Engineer: The target is rubrerythrin from Bacillota. The site is a helical surface where hydrophobic side chains lie among charged, mostly acidic ones.

Target sequence: MFPYHYPTDHRSLFDNFGKFLRDVEKAANDEAQAALFYTQLMDMAEKEFDKEQIKHARDDERKHLCQLRRLYYSLTGRYPAVEEPVPTETTYKAGLRKAFQDELEAAEFYRAMLLATRDMHIRDLLFEIMIDEMEHADRFSFIYPK

Starting minibinder, 63 residues: MISIKELIKRIQQFIEQGPNDESFLELLELLSKVDLKNMSKEEWKELMRLLREFYNEYRRRKR

Backbone model:
Amino acid sequence: MFPYHYPTDHRSLFDNFGKFLRDVEKAANDEAQAALFYTQLMDMAEKEFDKEQIKHARDDERKHLCQLRRLYYSLTGRYPAVEEPVPTETTYKAGLRKAFQDELEAAEFYRAMLLATRDMHIRDLLFEIMIDEMEHADRFSFIYPK
Amino acid sequence: MISIKELIKRIQQFIEQGPNDESFLELLELLSKVDLKNMSKEEWKELMRLLREFYNEYRRRKR
Repeated sequence: MFPYHYPTDHRSLFDNFGKFLRDVEKAANDEAQAALFYTQLMDMAEKEFDKEQIKHARDDERKHLCQLRRLYYSLTGRYPAVEEPVPTETTYKAGLRKAFQDELEAAEFYRAMLLATRDMHIRDLLFEIMIDEMEHADRFSFIYPK
Repeated sequence: MISIKELIKRIQQFIEQGPNDESFLELLELLSKVDLKNMSKEEWKELMRLLREFYNEYRRRKR
């Protein structure tokens, strides 16, 4: 569990603290957007099994958003700026392909973030999130229509 | 640079030996040396499964 207040003298644990903060903020925005996007895909899904796979990913994205907001607060004493998510215009099949691609990119993004810090609590958090994103990509690949 | 097959093999060894802080740091170093973009679907699934298994055991052993 992250402390609510992160001592500023721990900045030496980061390759580039400013960049890390910007990356956490970007990740928080991406998580918020993904949660809305996956809600849209759930509404399009005809099969209950498919809907449940998408719901799992959406619920994780909401959890990740909370975790990233808490992390950012612990590092700065402020919450990140998270913009209101915007609906994505798509068909179901195209939306699933985009979700799959987005999750692959997210996993790579979280890998880069966790490698940019030596703080083991932050590494622990980002490692778990990275694995979650890899799992989501697998779920979307599984339900993708032929 | 290491292959996905070598990473998978090493993760399996870490799991067998019992994950701890030392093996976690070693895993992160190996992870920095792998190319994730050219992985097959099967390799991706296996890597994801092994990373989850490692992490679950690592966390269990920590507390």

How do they meet?

Analyst: Every structure and outcome here is computed rather than measured. Binder helices 2 and 3 cover the target's Phe127, Ile131 and Met134, while the loop between them meets Glu108 and Arg111. Helix 3 also forms salt bridges with the target's acidic residues. Throughout, residues numbered 100 or above are the target's, and lower numbers are the binder's. Each variant is built on and compared with the incumbent, the best design so far.

Engineer: Would you expect L25G with L28K to bind less well than the start?

Analyst: Yes, far weaker binding is predicted. In helix 2, Leu25 contacts the target's Met120, and Leu28 lies against Leu114, Arg123 and Phe127. The variant cannot be placed reliably. Plausibly, glycine loosens the helix while lysine brings charge into a greasy patch beside an arginine.

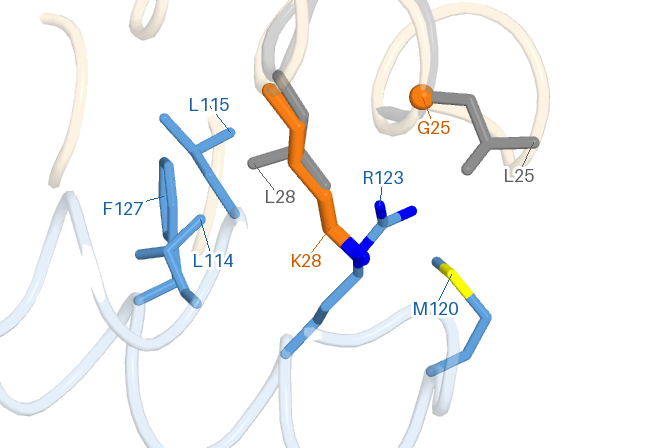
L28K and L25G laid onto the earlier pose, with old side chains gray, new ones orange, and target residues, including Leu114, Met120 and Phe127, blue. The close-ups each come from a single predicted structure, whose polar contacts are dashed; the description keeps to bonds found in a majority of the models.

Engineer: Say we introduce L36H and L51W. Gain, loss, or no real change?

Analyst: A large predicted loss. Loop residue Leu36 rests against the target's Glu108 and Arg111, and Leu51 in helix 3 meets Phe127, Ile131 and Met134. No dependable pose emerges. Tryptophan may be too bulky for that central spot, and histidine too polar to replace leucine.

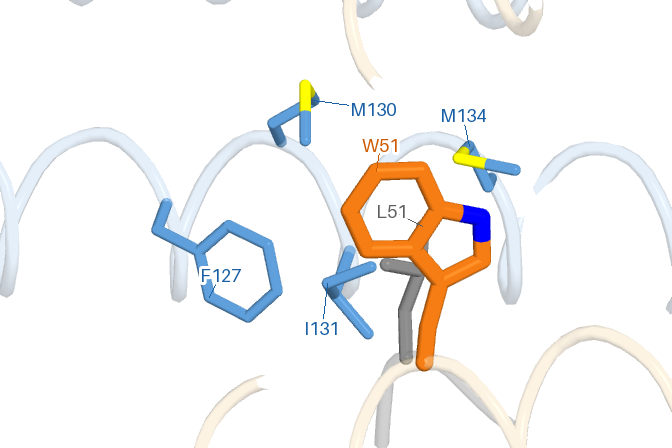
L51W with target Phe127, Met130, Ile131 and Met134.

Engineer: Would L31Y with V34I be expected to raise or lower binding?

Analyst: Lower it sharply, the prediction says. In helix 2, Tyr31 keeps the backbone hydrogen bond to target Arg111 but trades leucine's contact with Phe127 for Arg111 and Met130. In the loop, Ile34 loses valine's backbone bond to Arg111, and Lys37 leaves Glu108. The larger ring may be displacing the loop.

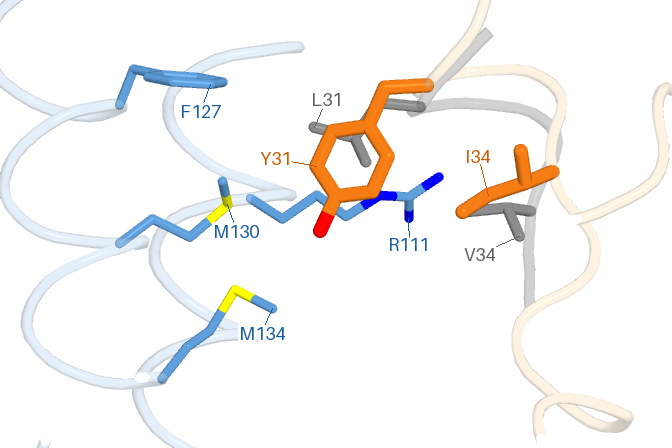
L31Y and V34I with target Arg111, Phe127 and Met130.

Engineer: Can I order L28P with R59Y without worrying about losing binding?

Analyst: No, binding is expected to drop steeply. This removes Leu28 from the target's Leu114 and Phe127 patch, along with the salt bridge from Arg59 in helix 3 to Glu128. The new arrangement is uncertain, but proline lacks a backbone amide hydrogen and probably disrupts helix 2.

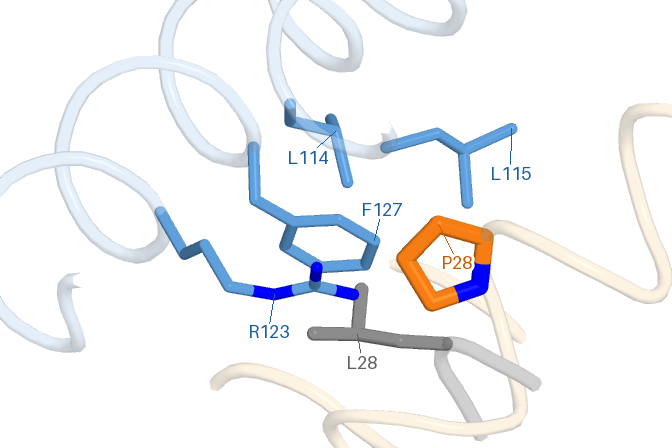
L28P with target Leu114, Leu115, Arg123 and Phe127.

Engineer: Would S32W with M48E hurt how the binder sticks?

Analyst: Yes, it's predicted to hurt badly. Trp32 in helix 2 keeps serine's contact with target Leu115 and adds Ala112. Glu48 in helix 3 meets Met134 and Glu135 as methionine does, but puts a negative charge beside Glu135. That repulsion may outweigh any added packing.

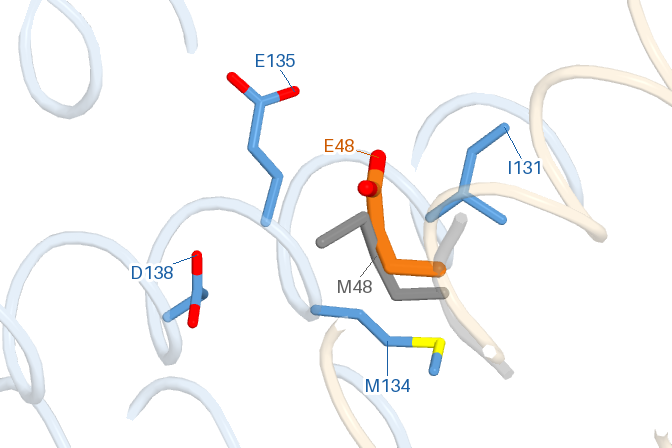
M48E with target Met134, Glu135 and Asp138.

Engineer: Is V34I with L36F expected to bind less well than the incumbent?

Analyst: No, better binding is predicted, and this becomes the incumbent. Ile34 keeps the backbone bond to target Arg111 this time. Phe36 retains leucine's contacts with Glu108 and Arg111 and also reaches Ala107 and Met130. The ring seems to fill more hydrophobic space, though the two mutations' contributions aren't separated.

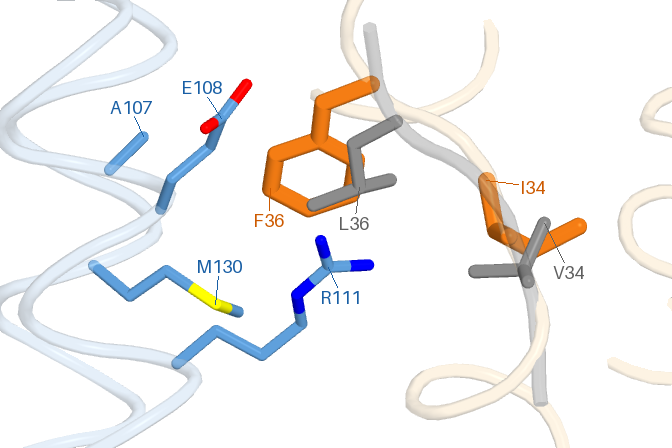
L36F and V34I with target Ala107, Glu108, Arg111 and Met130.

Engineer: Suppose we add F36K and W44F. Gain, loss, or little change?

Analyst: A heavy loss, as modelled. Phe36 gives up the contacts just described. Trp44 in helix 3 touches the target's Leu104, Met134 and Ala137 and donates a hydrogen bond to the Met134 backbone, which phenylalanine's ring cannot do. The variant has no trustworthy placement, perhaps because two hydrophobic anchors weaken together.

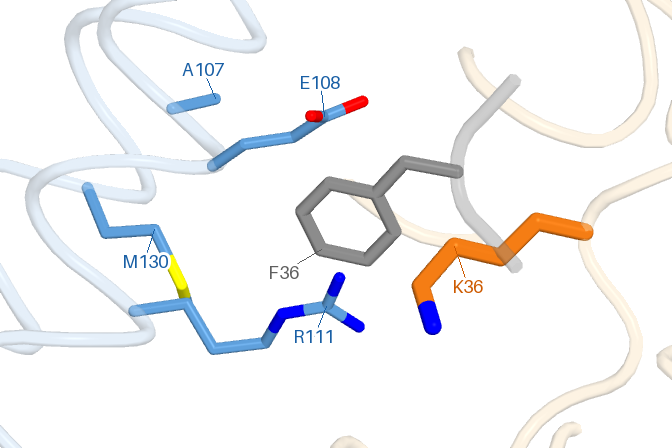
F36K laid onto the earlier pose, with target Ala107, Glu108, Arg111 and Met130.

Engineer: Relative to the incumbent, is L25Y with L51R expected to raise or lower binding?

Analyst: Lower it greatly, by prediction. Leu25 touches target Met120, and Leu51 sits among Phe127, Ile131 and Met134. Their replacements' contacts can't be assigned with confidence, but burying arginine's charge in that hydrophobic cluster would probably be costly.

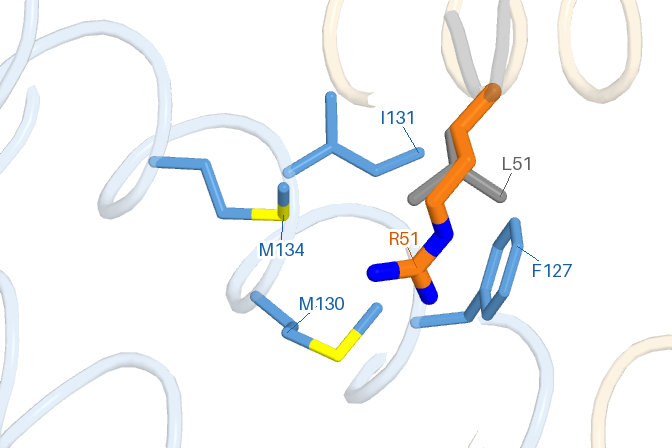
L51R laid onto the earlier pose, with target Phe127, Ile131 and Met134.

Engineer: Is F24H with L31I safe to order?

Analyst: No, binding is predicted to fall sharply. Phe24 in helix 2 covers the target's Met120 and Phe127, while Leu31 now touches Met130 and bonds through its backbone to Arg111. No convincing complex emerges. Histidine may be too polar, and isoleucine's branch near the backbone may fit poorly.

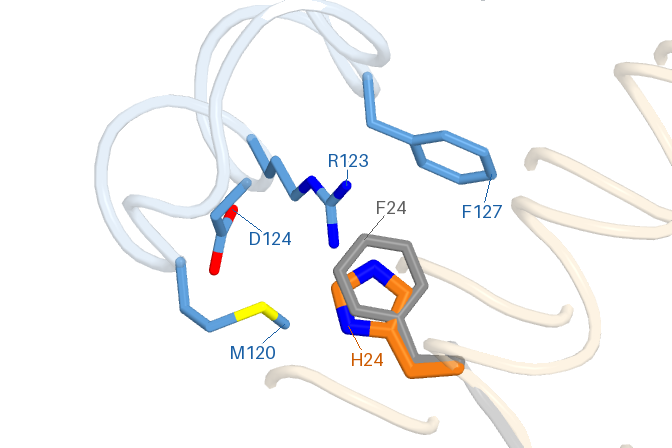
F24H laid onto the earlier pose, with target Met120, Arg123 and Phe127.

Engineer: Would W44L with R52K hurt binding?

Analyst: Yes, it's predicted to hurt. Leu44 keeps tryptophan's hydrophobic partners and adds target Phe100, but loses the hydrogen bond to Met134. In helix 3, Lys52 still meets Ile131 and pairs with Glu135, without arginine's further bridge to Asp132. New contacts from binder Phe36 and Lys41 apparently don't compensate.

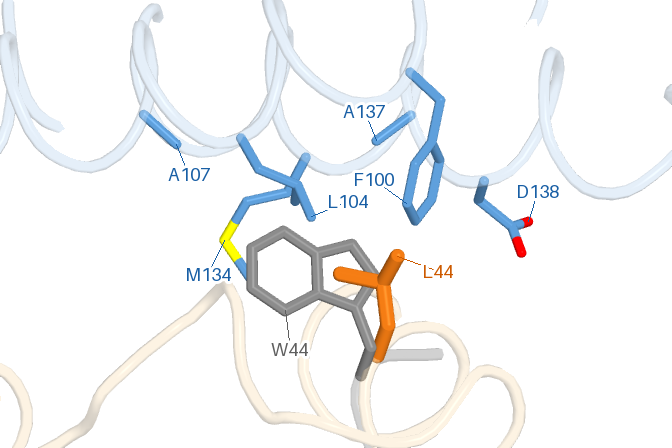
W44L with target Phe100, Leu104, Met134 and Ala137.

Engineer: Is K45R with R59K expected to bind less well than the incumbent?

Analyst: No, comparable binding is predicted, so the incumbent stays. Arg45 in helix 3 keeps lysine's salt bridge to target Asp138 and adds packing against it. Lys59 loses the bridge to Glu128, while Lys37 gains one to Glu108. These changes may cancel.

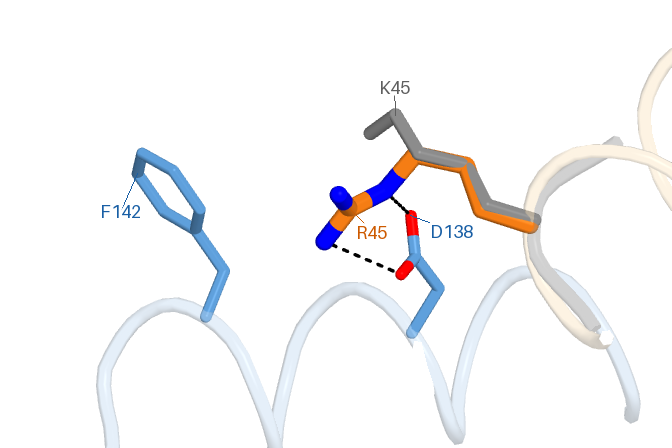
K45R with target Asp138 and Phe142.

Engineer: Say we pair K45R with K41P. Gain, loss, or neither?

Analyst: A predicted gain, and both mutations carry forward. Arg45 again lies against target Asp138 and pairs with its charge. Lys41 only grazes Ser141, and Pro41 makes no lasting contact, so contacts alone don't settle the cause. Proline might steady the early part of helix 3, or Arg45 might help once Arg59 is retained.

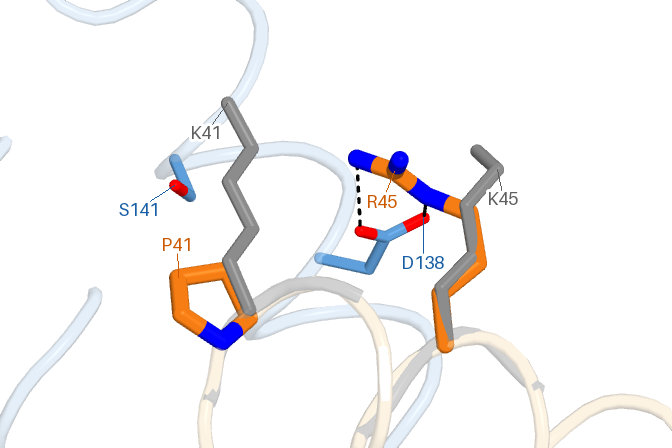
K45R and K41P with target Asp138 and Ser141.

Engineer: Would F24V with K37Y move binding up or down?

Analyst: Far down, as computed. Val24 keeps target Phe127 but loses Met120. Tyr37 exchanges lysine's salt bridge to Glu105 and contact with Glu108 for Phe100, Gln101 and Leu104. The binder shifts, and although Leu28 and Leu31 find new partners, Leu31 and Ile34 lose their backbone bonds to Arg111. The new contacts seem a poor trade.

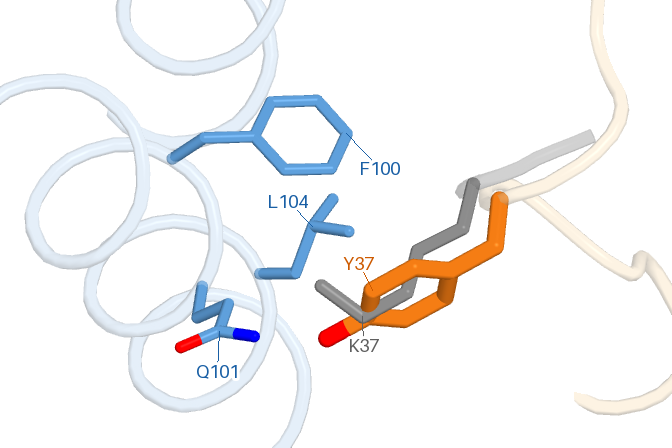
K37Y with target Phe100, Gln101 and Leu104, the old binder laid onto the new pose.

Engineer: Can I order K37A with R52E and keep binding?

Analyst: No, a severe drop is predicted, with no reliable pose. Alanine cannot replace Lys37's bridge to target Glu105. Arg52 lies against Ile131 and pairs with Asp132 and Glu135, so glutamate there probably turns attraction into repulsion.

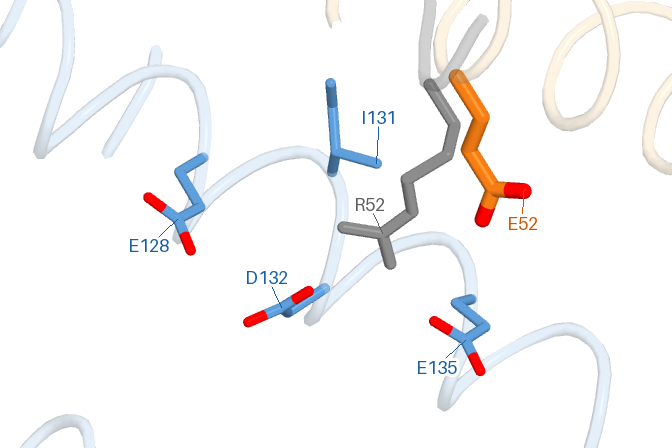
R52E with target Ile131, Asp132 and Glu135.

Engineer: Would M48V with Y55F hurt the binder's grip?

Analyst: No, it's predicted to help, and this becomes the incumbent. Val48 keeps the target's Met134 and Glu135 but no longer reaches Asp138. Further along helix 3, Phe55 stays against Asp124, Phe127 and Glu128, giving up tyrosine's hydrogen bond to Asp124 and contact with Ile131. Elsewhere, Tyr58 gains a hydrogen bond to Arg123, Phe36 reaches Met134, Phe24 swaps Met120 for Arg123, and Leu51 leaves Phe127. Smaller side chains may let the helices settle better, but neither mutation can take sole credit.

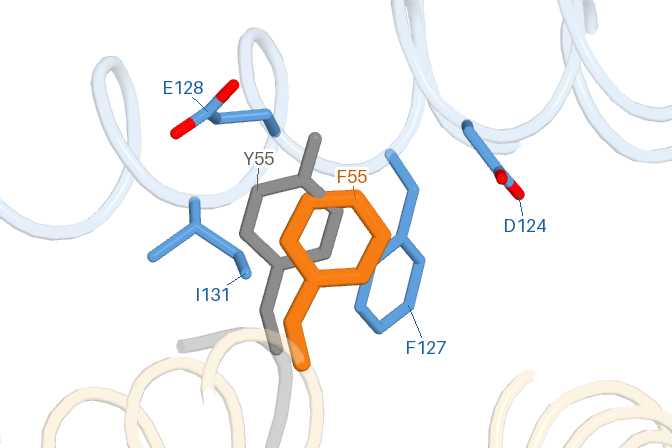
Y55F with target Asp124, Phe127, Glu128 and Ile131.

Engineer: Would you expect F36Y with K37A to bind less well?

Analyst: Yes, much weaker binding is expected. Phe36 nestles among the target's Ala107, Glu108, Arg111, Met130 and Met134, whereas Tyr36 merely brushes Glu108. Ala37 loses lysine's salt bridge, currently to Glu108, and the backbone bonds to Arg111 disappear. The loop seems to pull away, perhaps because the hydroxyl is hard to bury, the bridge is missing, or both.

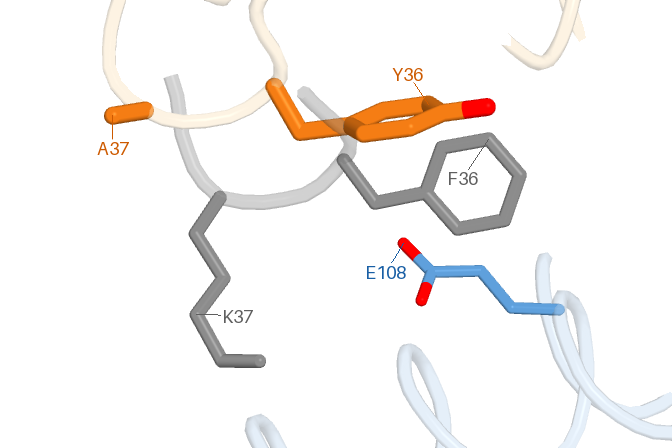
F36Y and K37A with target Glu108, the old binder laid onto the new pose.

Engineer: Say we make F24L and I34M. Gain, loss, or no real change?

Analyst: A predicted loss. Leu24 keeps target Phe127 but not Arg123, while Met34 preserves the backbone bond to Arg111. Tyr58 also loses its bond to Arg123, and Leu31 its contact with Met130. Phenylalanine's ring may help hold Arg123 in position.

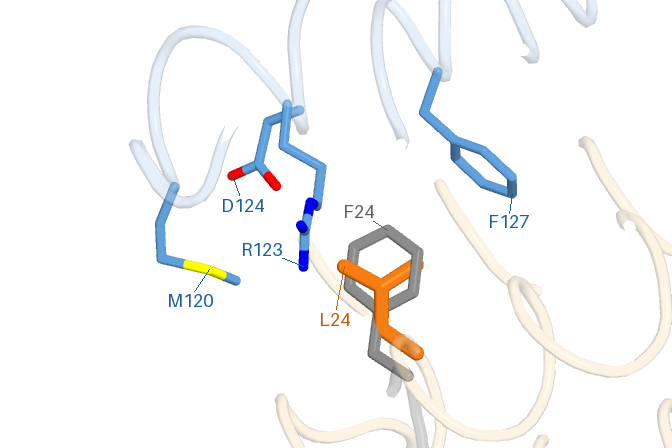
F24L with target Met120, Arg123, Asp124 and Phe127.

Engineer: Which design comes out best overall?

Analyst: The one carrying V34I, L36F, K41P, K45R, M48V and Y55F. It is predicted to bind far better than the start, with a confidently modelled interface.

Its sequence: MISIKELIKRIQQFIEQGPNDESFLELLELLSKIDFKNMSPEEWRELVRLLREFFNEYRRRKR

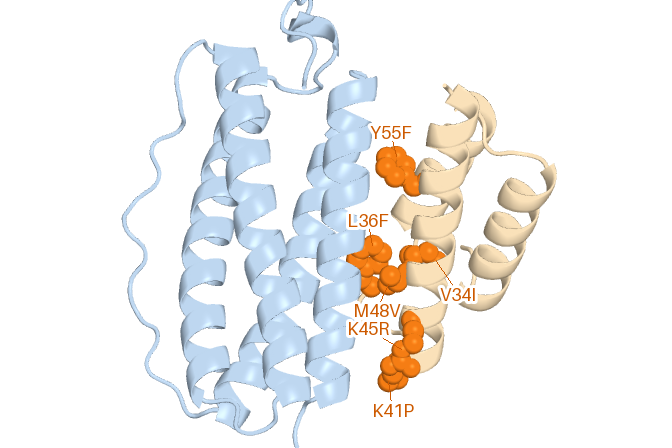
The final complex, with the target pale blue, the binder pale orange, and side chains that differ from the start as orange spheres.

Engineer: What does this target want from a binder?

Analyst: The predictions favor a closely fitted hydrophobic center with positive charges around it. Because the mutations come in pairs, preferences at single positions are inferences.

In helix 2, they favor Phe24 and Leu28 against the target's Arg123 and Phe127. Leu31 and Ile34 offer backbone hydrogen bonds to Arg111, and the loop's Phe36 supplies a nonpolar ring beside Ala107, Met130 and Met134. In helix 3, Trp44 provides both bulk and a hydrogen bond to Met134. Leu47, Val48, Leu51 and Phe55 cover the strip from Met134 to Phe127, where fit seems to matter more than size.

Around that center, they favor binder Lys37 facing Glu108, Arg45 facing Asp138, Arg52 bridging Asp132 and Glu135, and Arg59 facing Glu128.

They disfavor charged or more polar side chains at binder positions 24, 28, 36 and 51, large rings at 31 and 51, and acids at 48 and 52. Glycine and proline are best kept off helix 2's contact face, although proline is accommodated at 41. Extra contacts also appear not to pay when they cost the backbone bonds to the target's Arg111.